Client: The target is the transcriptional regulatory protein DegU from Bifidobacterium bohemicum, possibly just one domain of it. Its site is mainly a stretch of helix and the loop that follows.

The target sequence is: MRTPQLIAAIHSVAQGDAILTPRVTRQVIERGVPRALPAAQREHIRALFSTLSPREADIARLIADGLSNAEIADRLVIQQASVRRNVSRILAKLGLRDRVQIAVEWYRSGM

The starting binder, a nanobody, is: DVQLQASGGGSVQAGGSLRLSCVASQNVLDFEWTGWYRQVPGSQRERVALIFDDELDYAGSVEGRFTISRDNAKNSIYLQMNNLKPEDSAVYYCRAGDGSDYWGQGTQVTVSS

In silico complex, binder last:
Amino acid sequence: MRTPQLIAAIHSVAQGDAILTPRVTRQVIERGVPRALPAAQREHIRALFSTLSPREADIARLIADGLSNAEIADRLVIQQASVRRNVSRILAKLGLRDRVQIAVEWYRSGM
Amino acid sequence: DVQLQASGGGSVQAGGSLRLSCVASQNVLDFEWTGWYRQVPGSQRERVALIFDDELDYAGSVEGRFTISRDNAKNSIYLQMNNLKPEDSAVYYCRAGDGSDYWGQGTQVTVSS
């Protein structure tokens, strides 16, 4: 995937027009994510993810796997309102602006 | 439009205390969460402390030293910082979310040895 197409894919996911698939996720990492972080930085990111509750961690993982809020709600057998609330909490605890950043930080940490 | 005004930064010696304030342009109870972040130049902003309806959340590096609170009558969020250390030096930002994401302007905290 070329750089302009990668940028368009990121915008589509951020706007809710597309789901972050494993193939697109790999391409984002290869083209738009810096090389592997020093061990101390990876450990810091992993420490941040460890501050999440078990439910929050499950939802963060599913977001990184590319599931939508509806798919997460179905998988965990909870309401979409609960998923949205958890996503908001995850973003706040991780200091991130949007769902794409959850997936990026997940992969940067080597999880 | 939602606005957050942070203040209370300054210089103190290690072991000292400061209290940061953040005044919101709307009722602070209308936010799903509120909190404080900090940033050292060249680094990403990091979480310091958050308030949710059912939980207070602190970064491990500040737990026991910092206390987050809010005053609904004044539409304000506070960060009481005690036993300050040089590594607490940063620009501090208040942040709030209600489905959308809002940032205040920064206030500088400098802790000298």
């Amino acid at each position: 995937m070329r750089t302009p197409q990668l940028i368009a894919a990121i915008h589509s996911v951020a706007q809710g027009d597309a789901i972050l698939t494993p193939r697109v996720t790999r391409q984002v990492i290869e083209r738009g994510v810096p090389r592997a972080l020093p061990a101390a930085q990876r450990e810091h990111i992993r420490a941040l993810f460890s501050t999440l509750s078990p439910r929050e961690a499950d939802i963060a993982r599913l977001i990184a796997d590319g599931l939508s809020n509806a798919e997460i709600a179905d998988r965990l057998v909870i309401q979409q309102a609960s998923v949205r609330r958890n996503v908001s909490r995850i973003l706040a605890k991780l200091g991130l602006r949007d769902r794409v950043q959850i997936a990026v930080e997940w992969y940067r940490s080597g999880m | 439009d939602v606005q957050l005004q942070a203040s209370g930064g300054g210089s103190v010696q290690a072991g000292g205390s400061l209290r940061l304030s953040c005044v919101a342009s709307q009722n602070v109870l209308d936010f799903e969460w509120t909190g404080w972040y900090r940033q050292v130049p060249g680094s990403q902003r990091e979480r310091v402390a958050l308030i949710f309806d059912d939980e207070l959340d602190y970064a491990g590096s500040v737990e026991g030293r910092f206390t987050i609170s809010r005053d609904n009558a004044k539409n304000s969020i506070y960060l009481q910082m005690n036993n300050l250390k040089p590594e607490d030096s940063a620009v501090y930002y208040c942040r709030a979310g209600d489905g959308s994401d809002y940032w205040g302007q920064g206030t500088q905290v400098t802790v000298s040895s």

How do they meet?

Consultant: All structures and binding effects here come from computation rather than measurement. Numbering runs sequentially along each chain, not by an antibody scheme.

In the binder's CDR1, Glu32 and Trp33 hydrogen-bond to target Ser88. In CDR2, Leu50 and Phe52 rest against target Ala92 and Lys93, while Asp54 and Glu55 form salt bridges with target Arg89. Framework residues Tyr37 and Arg47 also reach the site, and Arg95 in CDR3 hydrogen-bonds to the target loop. Each trial is compared with the baseline, the best design so far.

Client: Could you say whether E55D with D57E is favourable for binding?

Consultant: No, it is predicted to be unfavourable. Binder Glu55 bridges to target Arg89 and Lys93, while Asp57 only grazes Lys93. Both mutations preserve charge, so side-chain reach may matter, but the variant has no reliable pose to show how.

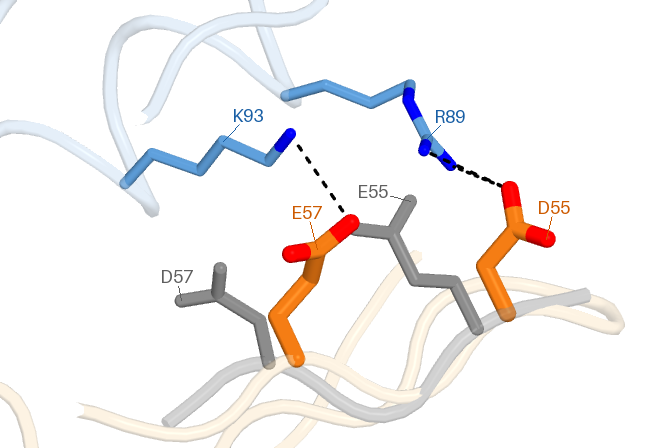
E55D and D57E near target Arg89 and Lys93, with old side chains in gray, new ones in orange and target residues in blue. Here and below, any dashes link polar atoms that lie close in one sampled model; the text counts only contacts that most of the models share.

Client: Is binding gained or reduced with L50F and F52L?

Consultant: Reduced, according to the prediction. These CDR2 residues together cover target Ala92 and Lys93, with Phe52 also reaching Arg89. Swapping them keeps the patch equally hydrophobic, which suggests that its shape matters too.

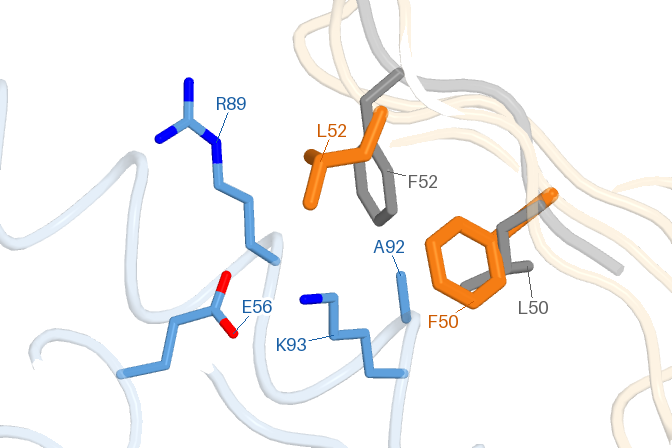
L50F and F52L beside target Arg89, Ala92 and Lys93.

Client: Would D54N with R95Y disrupt binding?

Consultant: Yes, modelled binding is disrupted. Asparagine lacks the charge behind binder Asp54's salt bridge to target Arg89, and tyrosine is unlikely to reproduce binder Arg95's hydrogen bond to the backbone of target Leu96. Either could be responsible.

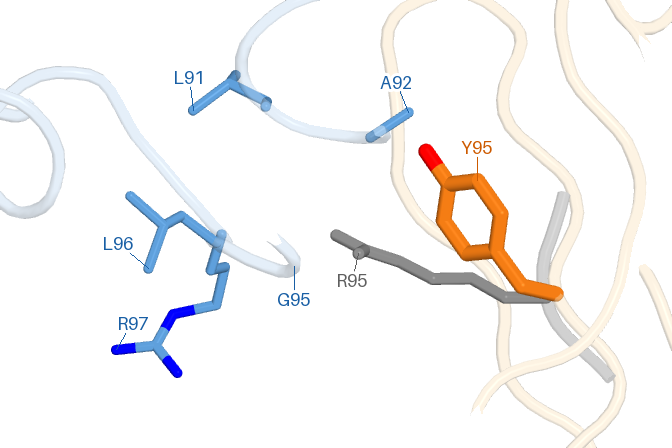
R95Y laid onto the baseline pose, near target Leu91, Gly95 and Leu96.

Client: Is E32T with F52W a favourable change?

Consultant: No, it is computed to be unfavourable. Threonine may be too short to keep binder Glu32's hydrogen bond to target Ser88, and tryptophan may be too bulky where Phe52 lies along the target helix.

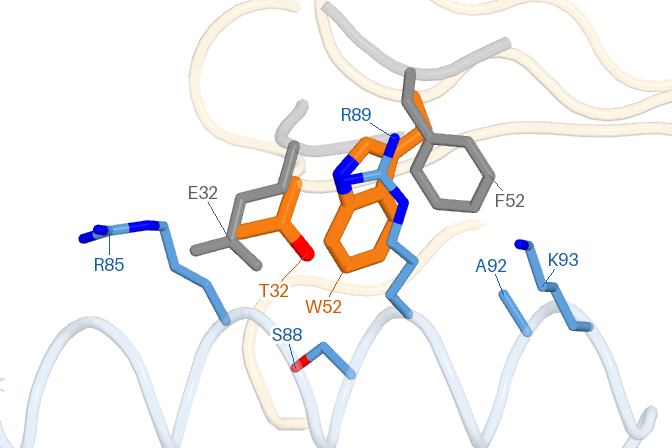
E32T and F52W with target Ser88, Arg89, Ala92 and Lys93.

Client: Do we gain or lose binding with L50R and F52Q?

Consultant: Predicted binding drops. Two hydrophobic binder residues covering target Ala92 become polar, and the arginine brings positive charge near target Lys93. Poorer packing and repulsion are both plausible causes.

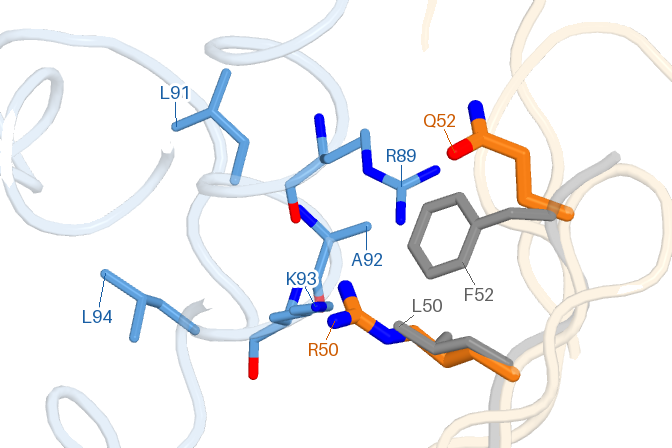
L50R and F52Q laid onto the baseline pose, beside target Arg89, Ala92 and Lys93.

Client: Would E55R and R95L disrupt binding?

Consultant: Yes, disruption is expected. Binder position 55 turns positive opposite target Arg89 and Lys93, its former salt-bridge partners. A leucine side chain also cannot make Arg95's hydrogen bond to the target loop, so both mutations may contribute.

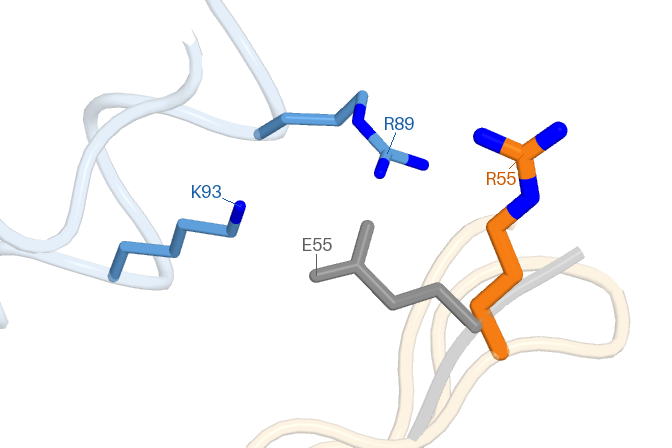
E55R laid onto the baseline pose, with target Arg89 and Lys93.

Client: Could you say whether L29S with G97M is favourable?

Consultant: Yes, it is predicted to be favourable, and this becomes the baseline. Binder position 29 in CDR1 makes no lasting target contact before or after. In CDR3, Met97 just brushes target Ser88, where glycine had no steady contact. So light a touch hardly explains the gain, and neither mutation can take sole credit.

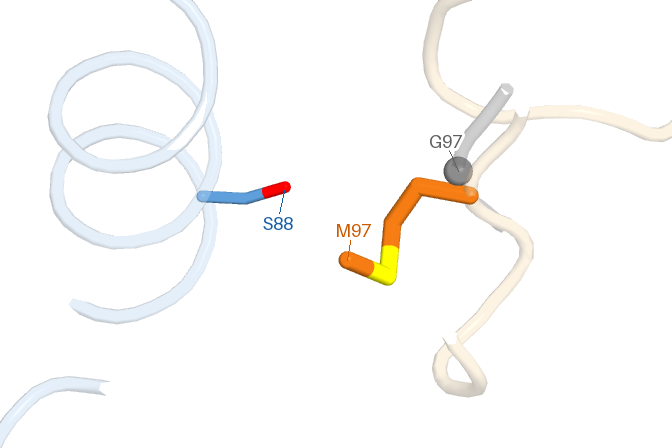
G97M near target Ser88.

Client: Is binding gained or reduced with W33T and D57W?

Consultant: Greatly reduced, in the model. Binder Trp33 hydrogen-bonds to both the side chain and backbone of target Ser88 and leans on Ala92. Threonine probably leaves much of that surface uncovered. Meanwhile, a bulky ring replaces the small acidic Asp57 beside target Lys93.

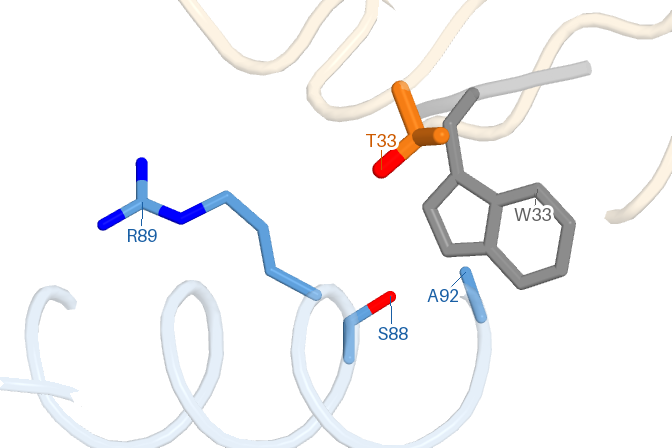
W33T with target Ser88, Arg89 and Ala92.

Client: Would F52Q with E55V disrupt binding?

Consultant: Yes, predicted binding is severely disrupted. Target Arg89 meets both the ring of binder Phe52 and the charge of Glu55. Arginine offers a hydrocarbon stem and a positive tip, and this pair probably removes a partner for each.

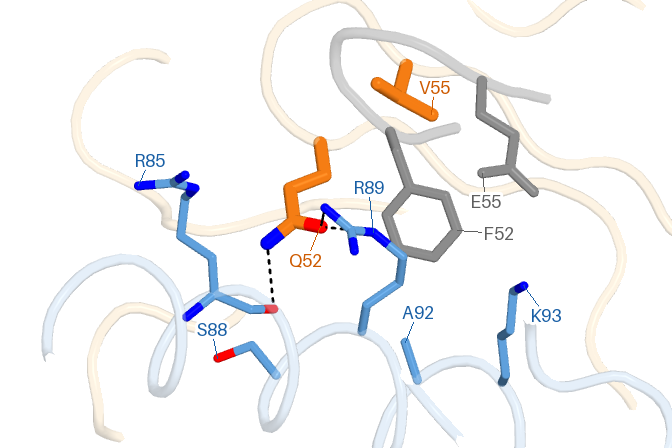
F52Q and E55V beside target Arg89, Ala92 and Lys93.

Client: Is E32D with W33F a favourable change?

Consultant: Yes, computed binding improves, and both join the baseline. Binder Glu32 has only a glancing contact with target Ser88 by this stage, whereas Asp32 hydrogen-bonds to it and sits against it. Phe33 gives up tryptophan's hydrogen bonds but covers Ser88 and Ala92, so the ring may matter more than those bonds.

Elsewhere, binder Met97 settles against target Leu91. Lost are Tyr37's packing against target Gly95, Arg47's hydrogen bond to the backbone of target Lys93, and Glu55's salt bridge to that lysine.

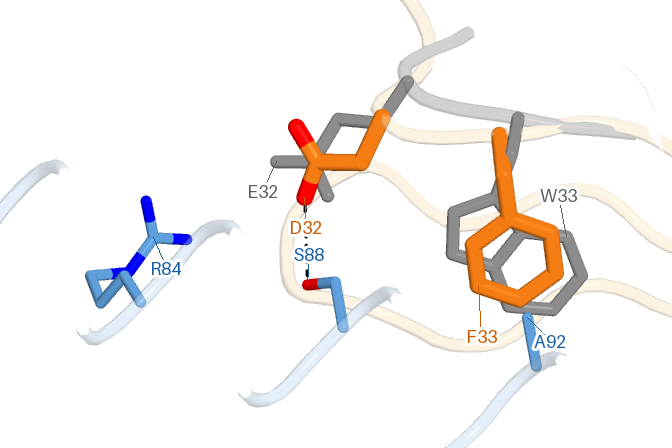
E32D and W33F with target Arg84, Ser88 and Ala92.

Client: Do we gain or lose binding with F33I and R95D?

Consultant: The prediction is a large loss. Binder Arg95 now hydrogen-bonds to the backbone of target Leu91 and Leu96. Backbone carbonyls need a donor, which an aspartate side chain cannot supply. Isoleucine also lacks the flat face that Phe33 presents to the target helix.

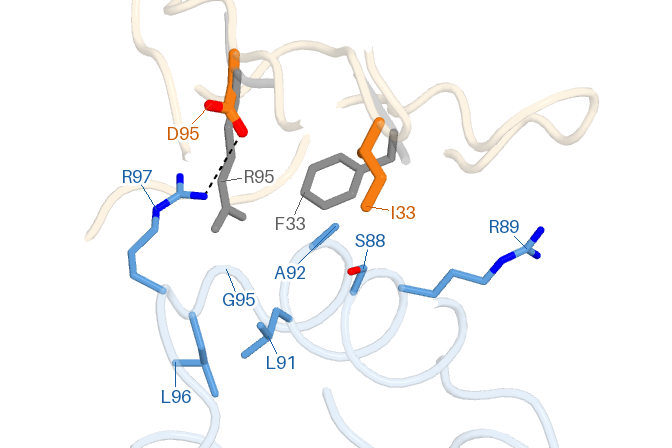
F33I and R95D near target Ser88, Leu91, Ala92 and Leu96.

Client: Would D32P and E55D disrupt binding?

Consultant: Yes, severely, in the model. Proline cannot make binder Asp32's hydrogen bond to target Ser88 and may distort CDR1. E55D shortens the acid that pairs with target Arg89, and this trial cannot separate the two effects.

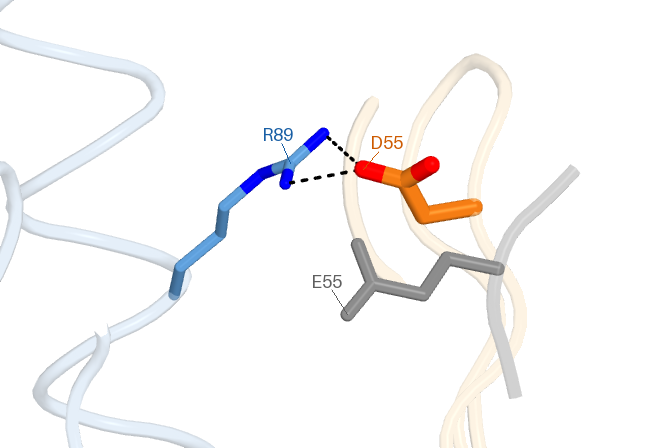
E55D beside target Arg89.

Client: Could you say whether F33W with F52Q is favourable?

Consultant: No, it is predicted to be strongly unfavourable. Earlier baselines accommodate Trp33, so suspicion falls on losing binder Phe52's ring against target Arg89, Ala92 and Lys93. F52Q also features in two earlier setbacks, though never alone.

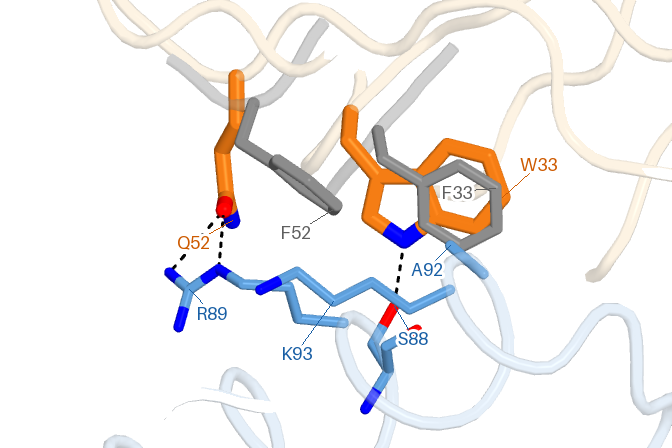
F33W and F52Q with target Ser88, Arg89, Ala92 and Lys93.

Client: Is binding gained or reduced with F33Y and M97F?

Consultant: Sharply reduced, as computed. Tyrosine adds a hydroxyl where binder Phe33 meets target Ser88 and Ala92, and a rigid ring replaces flexible Met97 against target Leu91. Either might crowd the interface, but there is no dependable pose to confirm it.

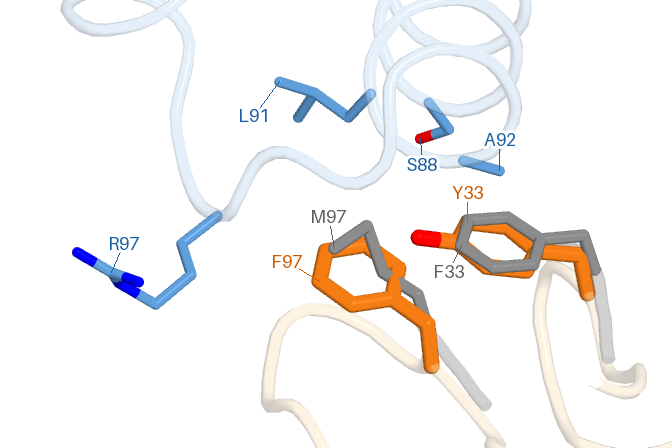
F33Y and M97F near target Ser88, Leu91, Ala92 and Arg97.

Client: Would L50I with E55D disrupt binding?

Consultant: No, it enhances predicted binding, and both enter the baseline. Binder Ile50 keeps the packing against target Ala92 and Lys93, and Asp55 keeps the salt bridge to Arg89. Binder Asp57 now rests on target Lys93 and Met97 reaches target Arg97, while Asp32 loses its hydrogen bond and packing with target Ser88.

A small shift in fit may be behind the gain. Since E55D is accommodated here, its earlier setbacks may reflect the accompanying mutations or the different background.

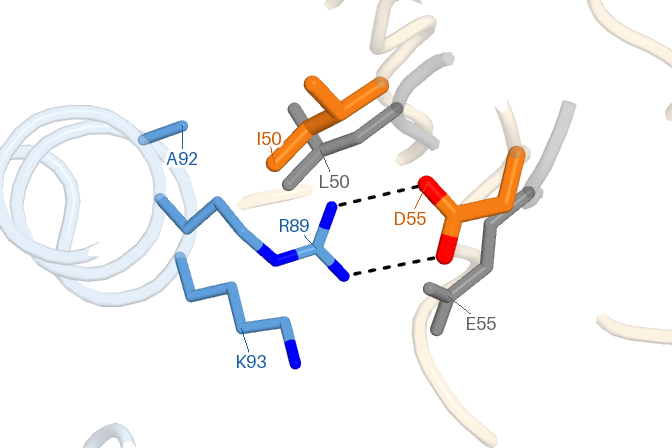
L50I and E55D beside target Arg89, Ala92 and Lys93.

Client: Is F33A with R95K a favourable change?

Consultant: No, it is expected to be very unfavourable. Alanine removes the binder's ring over target Ser88 and Ala92. Lysine keeps Arg95's charge but lacks its broad, forked tip, which may be needed to reach the backbone of target Leu91 and Leu96 together.

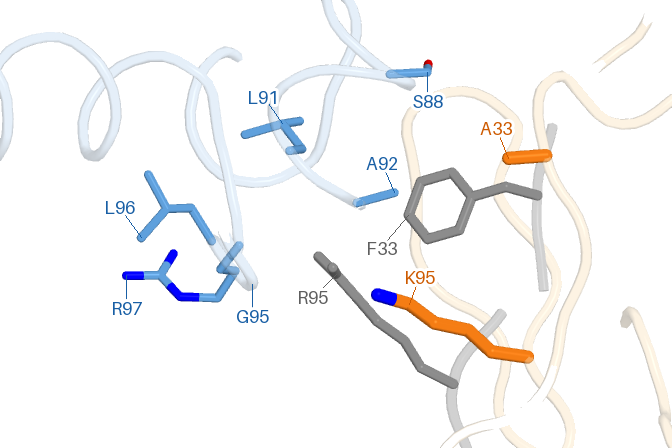
F33A and R95K with target Ser88, Leu91, Ala92 and Leu96.

Client: Do we gain or lose binding with D32E and R95H?

Consultant: Modelled binding falls steeply. Binder Asp32 now only skims target Ser88, and earlier baselines carry glutamate there. The likelier cause is histidine, which is shorter than arginine and probably cannot span the same target backbone groups.

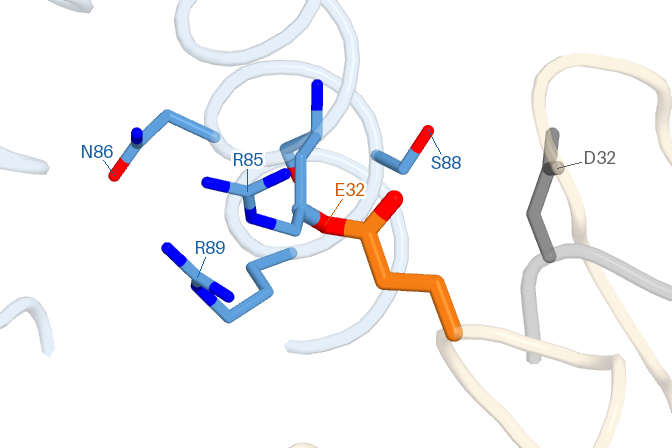
D32E near target Arg85, Ser88 and Arg89.

Client: Would I50P and D101N disrupt binding?

Consultant: Yes, major disruption is predicted. Proline may bend the binder strand that holds Ile50 against target Ala92 and Lys93. D101N, in CDR3, removes a negative charge lying at the edge of contact with target Arg97, which could add to the loss.

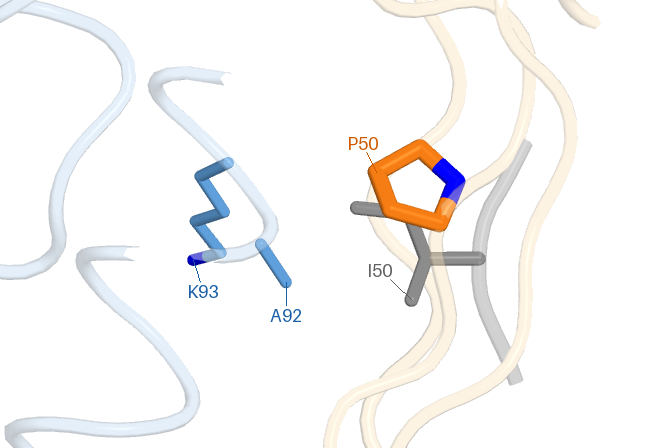
I50P laid onto the baseline pose, beside target Ala92 and Lys93.

Client: Which design comes out best overall?

Consultant: The one carrying L29S, E32D, W33F, L50I, E55D and G97M. Its predicted binding is far better than the starting design's, and its interface is modelled with confidence.

Its sequence is: DVQLQASGGGSVQAGGSLRLSCVASQNVSDFDFTGWYRQVPGSQRERVAIIFDDDLDYAGSVEGRFTISRDNAKNSIYLQMNNLKPEDSAVYYCRAMDGSDYWGQGTQVTVSS

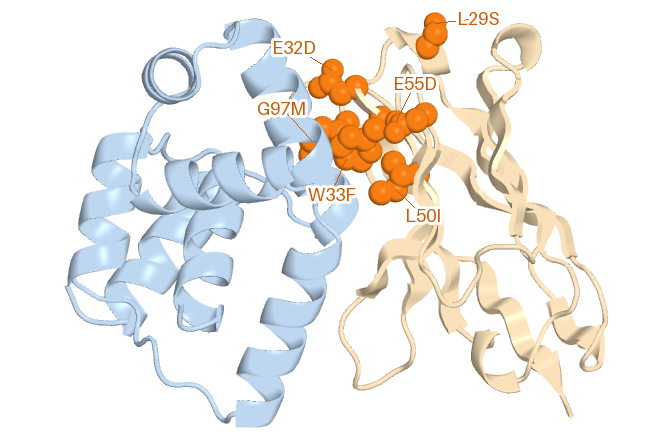
The whole final complex, with the target in pale blue, the binder in pale orange and side chains that differ from the start as orange spheres.

Client: What does this target want from a binder?

Consultant: The predictions favour a well-fitted hydrophobic patch around target Ala92, made of phenyl rings at binder positions 33 and 52 and an aliphatic side chain at 50. Beside it, they favour acids facing the helix's basic residues, with binder Asp55 pairing with target Arg89 and Asp57 against target Lys93.

Towards the loop, they favour binder Arg95 donating hydrogen bonds to the backbone of target Leu91 and Leu96, and flexible Met97 lying against target Leu91 and Arg97. From the framework, Tyr37 bonds to the backbone of target Ala92, and Arg47 rests on target Thr51 and Lys93.

Because the mutations come in pairs, each single-position preference is an inference. With that limit, the predictions argue against replacing binder Arg95 or Phe52, removing the ring at 33, adding positive charge at 50 or 55, or putting proline at 32 or 50.